Side-chain replacements in a minibinder against Ruminococcus Tdi1

The target, a T6SS immunity protein Tdi1 domain-containing protein from Ruminococcus, is represented by this sequence: MNTVALQDFQSYTKVNDNVINKFKNKIPENLLKIWQNYGLGTFMNGYIKVINPDDYQSIDDYQSIIDNTYFPYKDAVPIFVTAFGGIITLESGEYISIMYLRYGKCELMLKDFDFFLKRLADKSFLNEFFSLNQYYKAVNEHGNLLYIECFGYMLLLALGGDEDTDNLKKFQILEHIALINSYFLILM

The starting design is a 64-residue minibinder: MTKEEIKEILDEIIQILMEALFEANNFLVFNAGKPNSPETIATKGLKKALQKAIAALRKIRSKV

Modelled complex:
């Protein structure tokens, strides 16, 4: 499996055999190969992070953040995280969706993980679903992210924060997700 | 109708709507150079309606 998107992969750590055994029958073969051959790490200039699903909350735990749009089934597996703390999920081994936690929205992107990997080289696909221009602007202004970091808004967009790089800061991903989640639980 | 029959019908309808959503997404990707065409605007509206319908049906499905 050789995709253009994976050419700049930077390894962070290996995926433990326990995690591989737990998920091998729930994920596509080519995701398993990414875990085995590359491990956890980043690709697409640090925009996408390969994550361990066990480090993340159950999909149901994000329901309070996501408005009344698309939401994946509770058995969906988080597989990647974006530079803005968005969670890319794999539903039923087939469907690829993205939870834009910063926007409180979720979108179904496409079907088939192998096709998703090919689409990561497609500029029109990236423009439809990812905010790459804002990401590159944020990197230019704030520097590169470590594996455990994402860009997040200092004043959350749900609180009226501006969507510009002056309002962005580096956060530890899980801490920032927890902050967003706690805010929406208060509003419930 | 049994709970299992209701679940199967809901799963079928959700699947049909998800396939339509994929086609809308494919159209928007293929036509990214025409963001203001009537077809693109209509497809964005259709996409939004499909997302809402799927969410509503999945909510019902979870309660069966």
């Amino acid at each position: 499996m050789n995709t253009v998107a994976l050419q700049d992969f930077q390894s962070y750590t290996k995926v433990n055999d326990n995690v591989i055994n737990k998920f091998k029958n729930k994920i596509p073969e080519n995701l398993l190969k990414i875990w085995q051959n590359y491990g956890l790490g980043t690709f697409m200039n640090g925009y996408i992070k390969v994550i361990n699903p066990d480090d993340y909350q159950s999909i149901d735990d994000y329901q309070s953040i996501i408005d009344n749009t698309y939401f994946p089934y509770k058995d969906a597996v988080p597989i990647f995280v974006t530079a803005f703390g968005g969670i890319i999920t794999l539903e039923s081994g087939e469907y690829i969706s993205i939870m834009y936690l910063r926007y409180g929205k979720c979108e179904l992107m496409l079907k088939d993980f192998d096709f998703f990997l090919k689409r990561l080289a497609d500029k029109s696909f990236l423009n439809e679903f990812f905010s790459l221009n804002q990401y590159y602007k944020a990197v230019n202004e704030h520097g590169n992210l470590l594996y455990i970091e994402c860009f997040g808004y200092m004043l959350l967009l749900a609180l009226g924060g501006d969507e510009d790089t002056d309002n962005l800061k580096k956060f530890q991903i899980l801490e920032h997700i927890a902050l967003i989640n706690s805010y929406f639980l208060i509003l419930m | 109708m049994t709970k299992e029959e209701i679940k199967e019908i809901l799963d079928e309808i959700i699947q049909i709507l998800m396939e339509a959503l994929f086609e809308a997404n494919n159209f928007l990707v293929f036509n990214a150079g025409k963001p203001n065409s009537p077809e693109t605007i209509a497809t964005k509206g259709l996409k939004k309606a499909l997302q809402k319908a799927i969410a509503a049906l999945r909510k019902i499905r979870s309660k069966v």

The site spans a target loop carrying Y70, F71 and Y73, strands carrying Y95 and the stretch from E107 to K111, and helical residues including F115, R119, F125 and E128. The binder meets it with two helices. Every residue below numbered above 64 is the target's, and the rest are the binder's.

All structures and binding effects here are computed and would need experiments to confirm them. Each step makes its replacements in the current lead, the best design so far, and is compared with it.

Step 1. What does V29N+Q51W do to the starting design?

Result: Predicted binding is reduced. V29, on helix 1, rests against the target's S124, F125 and E128, while Q51, on helix 2, only grazes the target. The variant cannot be placed reliably. A polar amide may suit position 29 poorly, or tryptophan may crowd position 51.

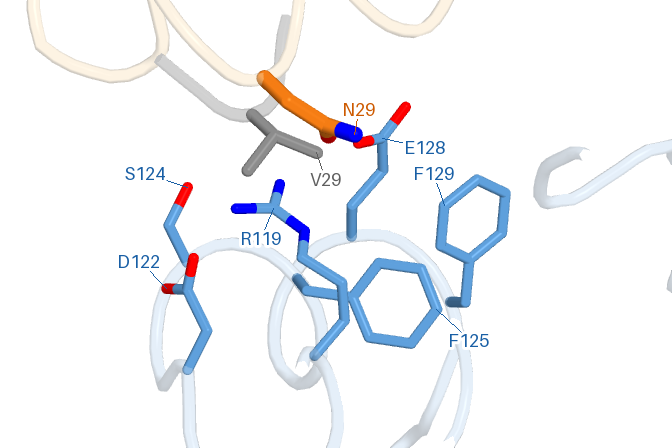
V29N is shown with the old side chain in gray, the new one in orange and target residues, including S124, F125 and E128, in blue. Each close-up shows one of several predicted models, with close polar atoms joined by dashes; the text goes by what most predictions agree on, which may be fewer bonds.

Step 2. How does K44W, on helix 2, fare?

Result: It underperforms in silico. K44 has no stable contact with the target, and the variant's position is uncertain, so the contacts do not explain the decline.

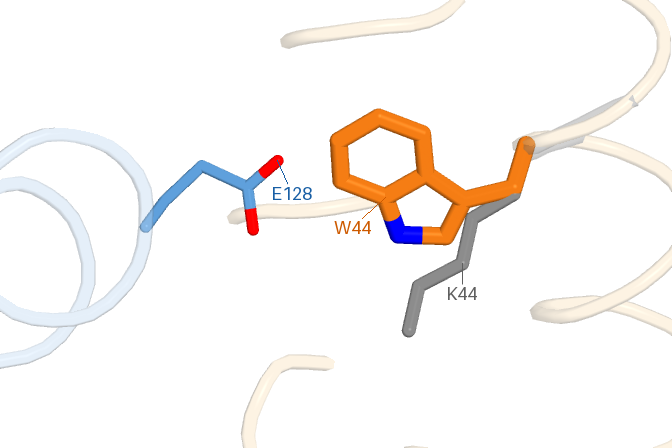
K44W is overlaid on the earlier design's pose, with target E128.

Step 3. What follows from F22D+K47I?

Result: The predicted effect is negative. F22, on helix 1, lies against target Y95, L108, L110 and K111, and K47, on helix 2, forms salt bridges with E107 and E128. No dependable pose emerges. Putting a charge beside leucines and removing the lysine's charge are both plausible costs.

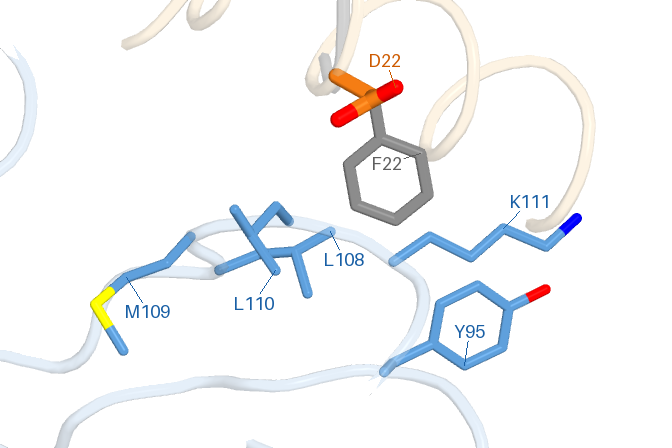
F22D is laid onto the earlier pose among target Y95, L108, L110 and K111.

Step 4. How does Q15K+F22H, both on helix 1, compare?

Result: It outperforms the start in silico and becomes the current lead. H22 keeps the packing on target L110 and K111, exchanges Y95 and L108 for F115, and hydrogen-bonds to the K111 backbone. K15 only brushes Y95, to which Q15 was hydrogen-bonded. Elsewhere, binder M18 gains contact with Y70 as R58 loses it. Histidine's ability to both pack and hydrogen-bond may help, but neither replacement is tested alone.

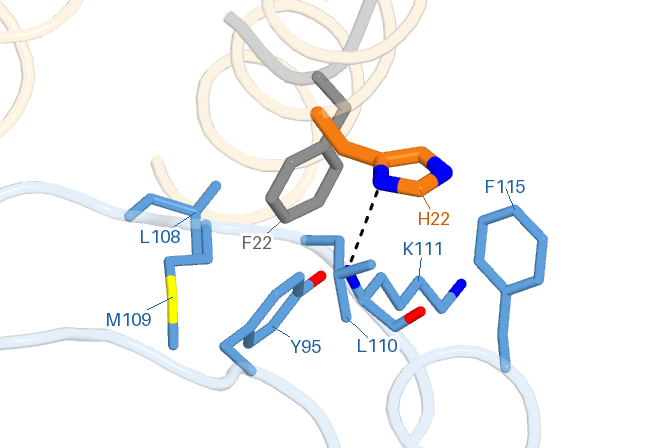
F22H is shown with target Y95, L110, K111 and F115.

Step 5. What happens with V29L+Q51I?

Result: Predicted binding is sharply reduced. In the current lead, V29 touches target S124 and F125, and Q51 now leans on Y70. The variant has no trustworthy placement. Leucine may be too long for the valine's space, or branched isoleucine may fit poorly beside Y70.

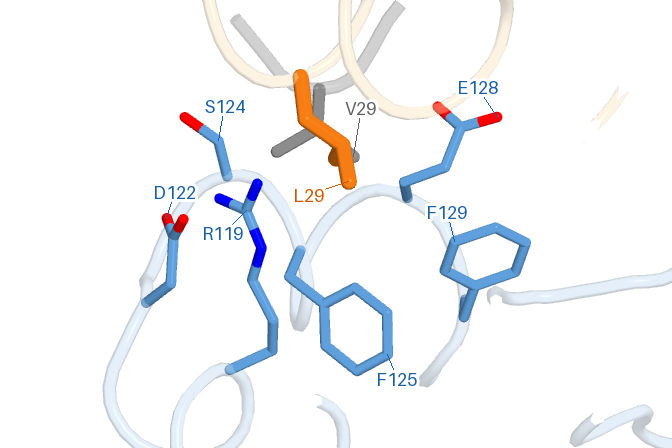
V29L appears with target R119, S124, F125 and E128.

Step 6. What is the effect of N25G, on helix 1?

Result: The design is far less likely to bind, by the model. N25 hydrogen-bonds to the backbone of target L108 and M109 and contacts F129. Glycine has no side chain to do either, and the complex is no longer well defined. This single replacement suggests that the amide anchors the binder to the strand, although glycine may also loosen the helix.

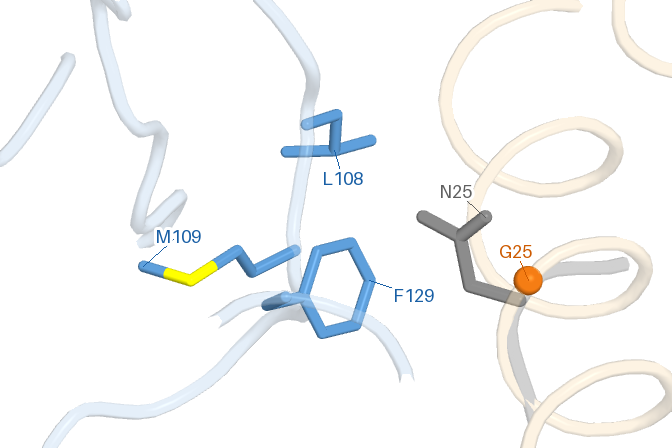
N25G is shown with target L108, M109 and F129.

Step 7. Where does L21M+K52R rank?

Result: Predicted binding is essentially unchanged, and the current lead stays. M21, on helix 1, meets target L108 as leucine does, and R52, on helix 2, skims T69 as lysine does. Both replacements conserve the chemistry, which probably explains the tie. Binder D11 gains a hydrogen bond to Y73 and E19 gains packing on Y95, without evident benefit.

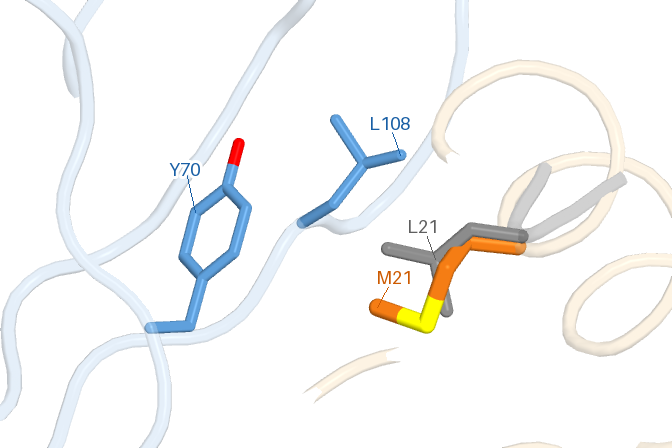
L21M appears with target Y70 and L108.

Step 8. What does N25Y+V29N do?

Result: The predicted effect is strongly negative. Tyrosine is unlikely to reproduce the bonds from N25 to the target's L108 and M109 backbone, and asparagine makes the contact with S124 and F125 more polar. With no reliable structure for the variant, both explanations remain inferences.

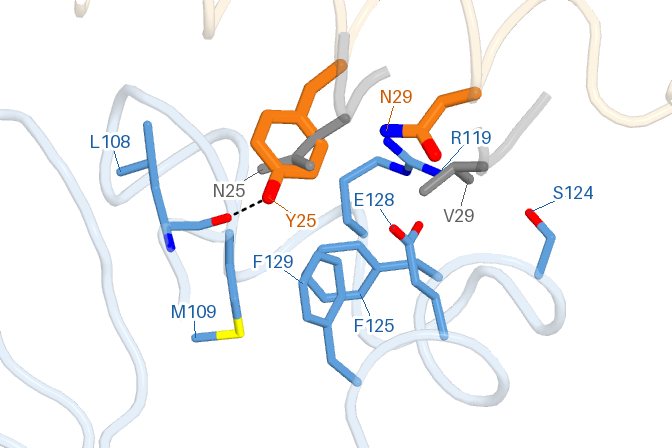
N25Y and V29N are shown with target L108, M109, S124, F125 and F129.

Step 9. How does M18G+L21H fare?

Result: It underperforms by a wide margin in silico. M18, on helix 1, sits among target Y70, Y95 and L108, and L21 also covers L108. The model cannot settle on a pose. Deleting one greasy side chain and making its neighbor polar probably strips the cover from this hydrophobic patch.

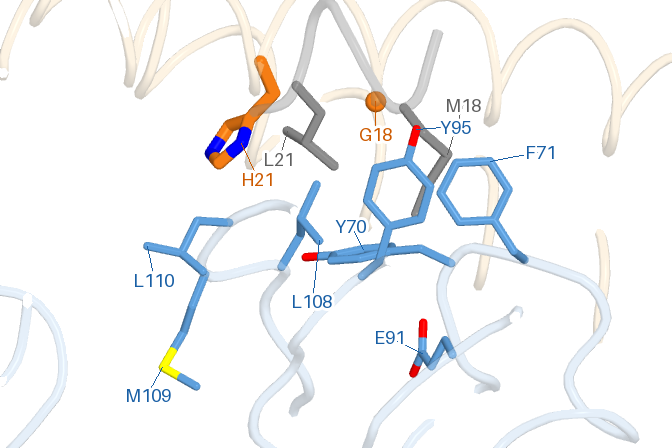
M18G and L21H appear with target Y70, F71, Y95 and L108.

Step 10. What comes of M18V+N26Y?

Result: Predicted binding is greatly reduced. Valine may be too short to span target Y70, Y95 and L108 as methionine does, and tyrosine may disrupt the hydrogen bond from N26, on helix 1, to R119. The new contacts cannot be established, and either replacement could be responsible.

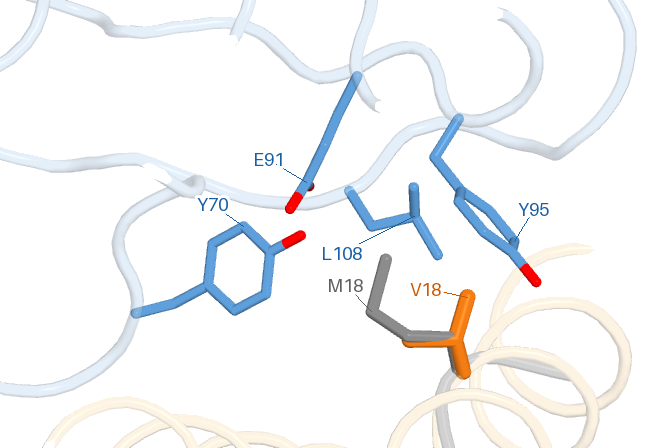
M18V is overlaid on the earlier pose with target Y70, Y95 and L108.

Step 11. How does H22T compare?

Result: The predicted effect is neutral, so H22 is retained. Threonine gives up the contacts with target K111 and F115, including the backbone hydrogen bond, but nestles against Y95, L108 and L110. The new packing may offset the loss, and a ring seems unnecessary here.

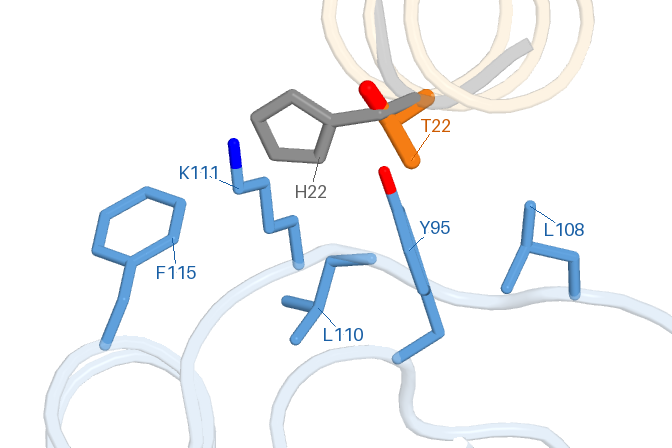
H22T is shown with target Y95, L108, L110, K111 and F115.

Step 12. What is the effect of N26D?

Result: The design is less likely to bind, by the model. The hydrogen bond to target R119 becomes a salt bridge, and binder L21 gains contact with Y70, so the contacts alone do not explain the outcome. One possibility is that stripping water from the carboxylate costs more than the charge pair returns.

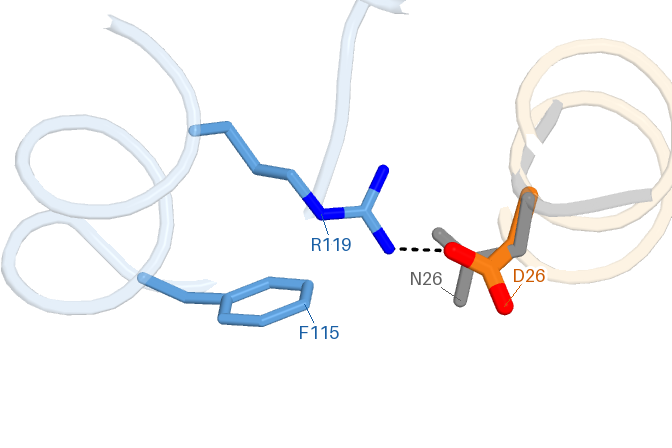
N26D appears with target F115 and R119.

Step 13. What happens with Q51D+I54Y?

Result: The variant underperforms in silico. Q51 and I54 both press on target Y70 from helix 2, and where their replacements would sit is unclear. A charge next to that ring, or a bulkier side chain against it, may spoil the fit.

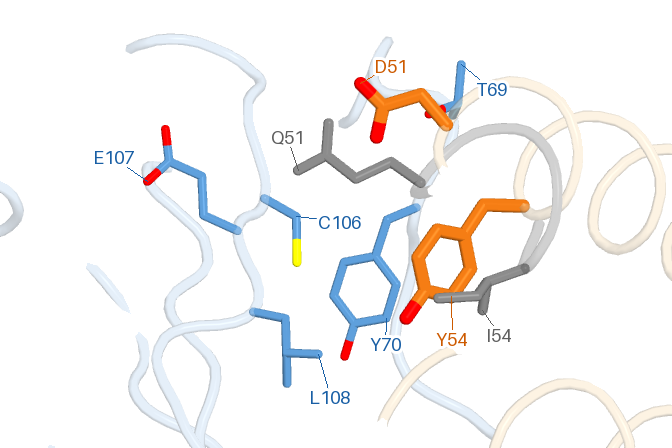
Q51D and I54Y are shown with target T69, Y70, E107 and L108.

Step 14. Where does F30D+R58K rank?

Result: Predicted binding is greatly improved, and this becomes the current lead. F30, on helix 1, has no lasting target contact, whereas D30 forms a salt bridge with R119, despite lying near the negative D122. On helix 2, K58 keeps arginine's packing on Y73 and salt bridge with E91 but loses its hydrogen bond to the F71 backbone. Binder D11 gains a hydrogen bond to Y73, while N26 settles against F115 and V29 against R119. The new charge pair is a plausible cause, though its share cannot be separated from that of R58K.

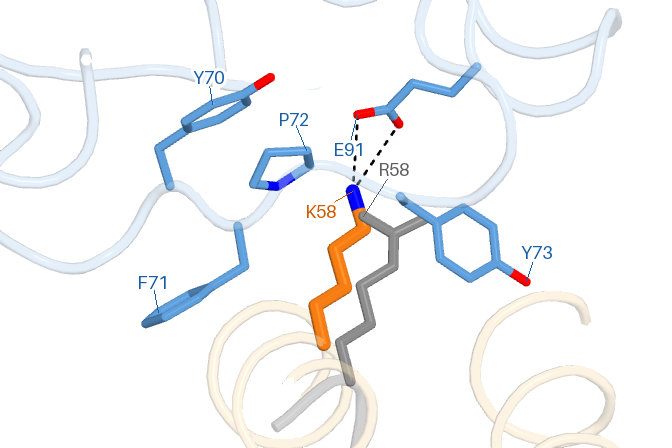
R58K appears with target Y70, F71, Y73 and E91.

Step 15. What does E19D, on helix 1, do?

Result: The predicted effect is positive, and D19 joins the current lead. Aspartate keeps the hydrogen bond to target Y95 and the salt bridge with K111, while shedding glutamate's packing on both. Binder D11 trades its bond to Y73 for contact with K74, and N25 loses touch with F129. The shorter side chain may make the same polar contacts with less flexibility to give up.

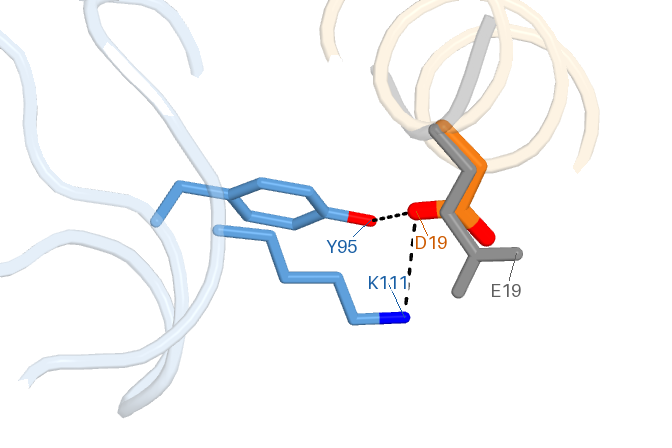
E19D is shown with target Y95 and K111.

Step 16. How does L21Y+K58F fare?

Result: By the model, this variant is much less likely to bind. In the current lead, L21 contacts target L108, while K58 now lies along Y70 and hydrogen-bonds to the backbone of N68 and T69. No convincing complex is found. Phenylalanine cannot donate those bonds, and tyrosine may be too large at position 21.

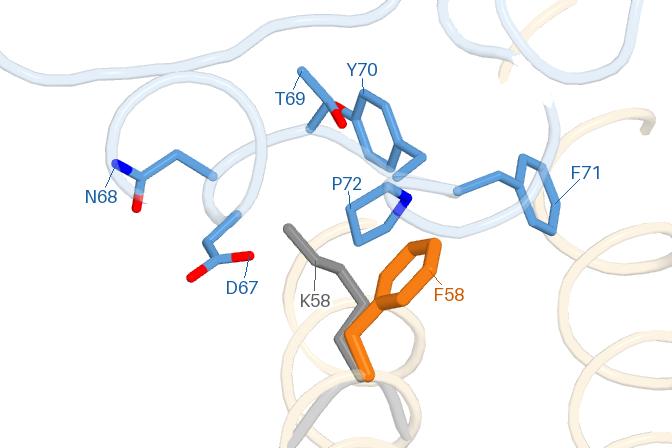
K58F is laid onto the earlier pose with target N68, T69 and Y70.

Step 17. What follows from M18D+I54L?

Result: It underperforms heavily in silico, and the current lead stands. M18 is surrounded by target Y70, F71, Y95 and L108, and I54 adjoins Y70. The variant's pose is unresolved. A short, charged aspartate probably suits this patch poorly, although leucine's different shape may contribute.

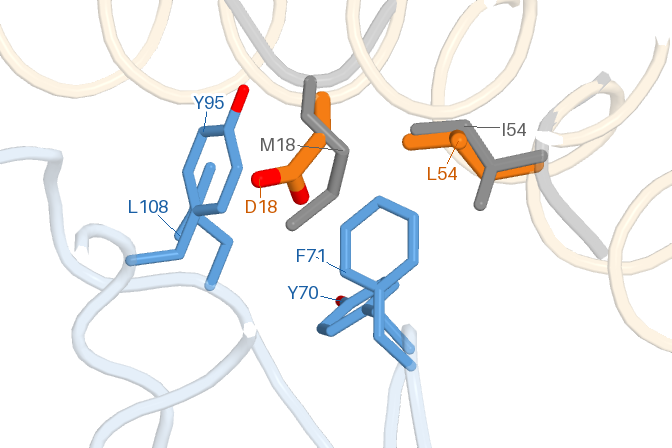
M18D and I54L appear with target Y70, F71, Y95 and L108.

The best design overall comes from step 15 and carries Q15K+E19D+F22H+F30D+R58K. It far outperforms the start in silico, and its interface is predicted with confidence.

Its sequence is: MTKEEIKEILDEIIKILMDALHEANNFLVDNAGKPNSPETIATKGLKKALQKAIAALKKIRSKV

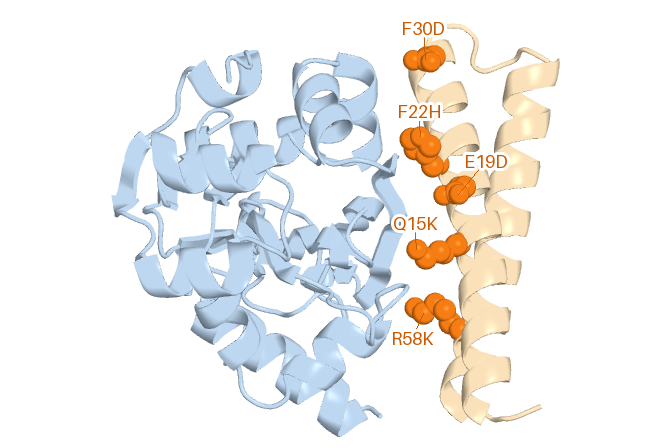
The whole final complex is shown with the target in pale blue, the binder in pale orange and the side chains that differ from the start as orange spheres.

The predictions favor a binder whose first helix carries most of the interface. At its center they favor flexible hydrophobic side chains over target Y70, F71, Y95 and L108, with methionine at 18 and leucine or methionine at 21, alongside an asparagine at 25 that bonds to the L108 and M109 backbone. Histidine or threonine serves at 22, a neutral amide at 26 and compact valine at 29.

Around this center, the favored design pairs charges: binder D19 with target K111, D30 with R119, D11 with K74, K15 with E94 and K47 with E128. Helix 2 also covers Y70 with I54 and K58.

The predictions argue against glycine at 25, aspartate at 26 despite its salt bridge, and tryptophan at 44. On the less certain evidence of paired replacements, they also discourage short or charged side chains at 18, aspartate at 22, aromatic rings at 21, 54 and 58, and asparagine or leucine at 29.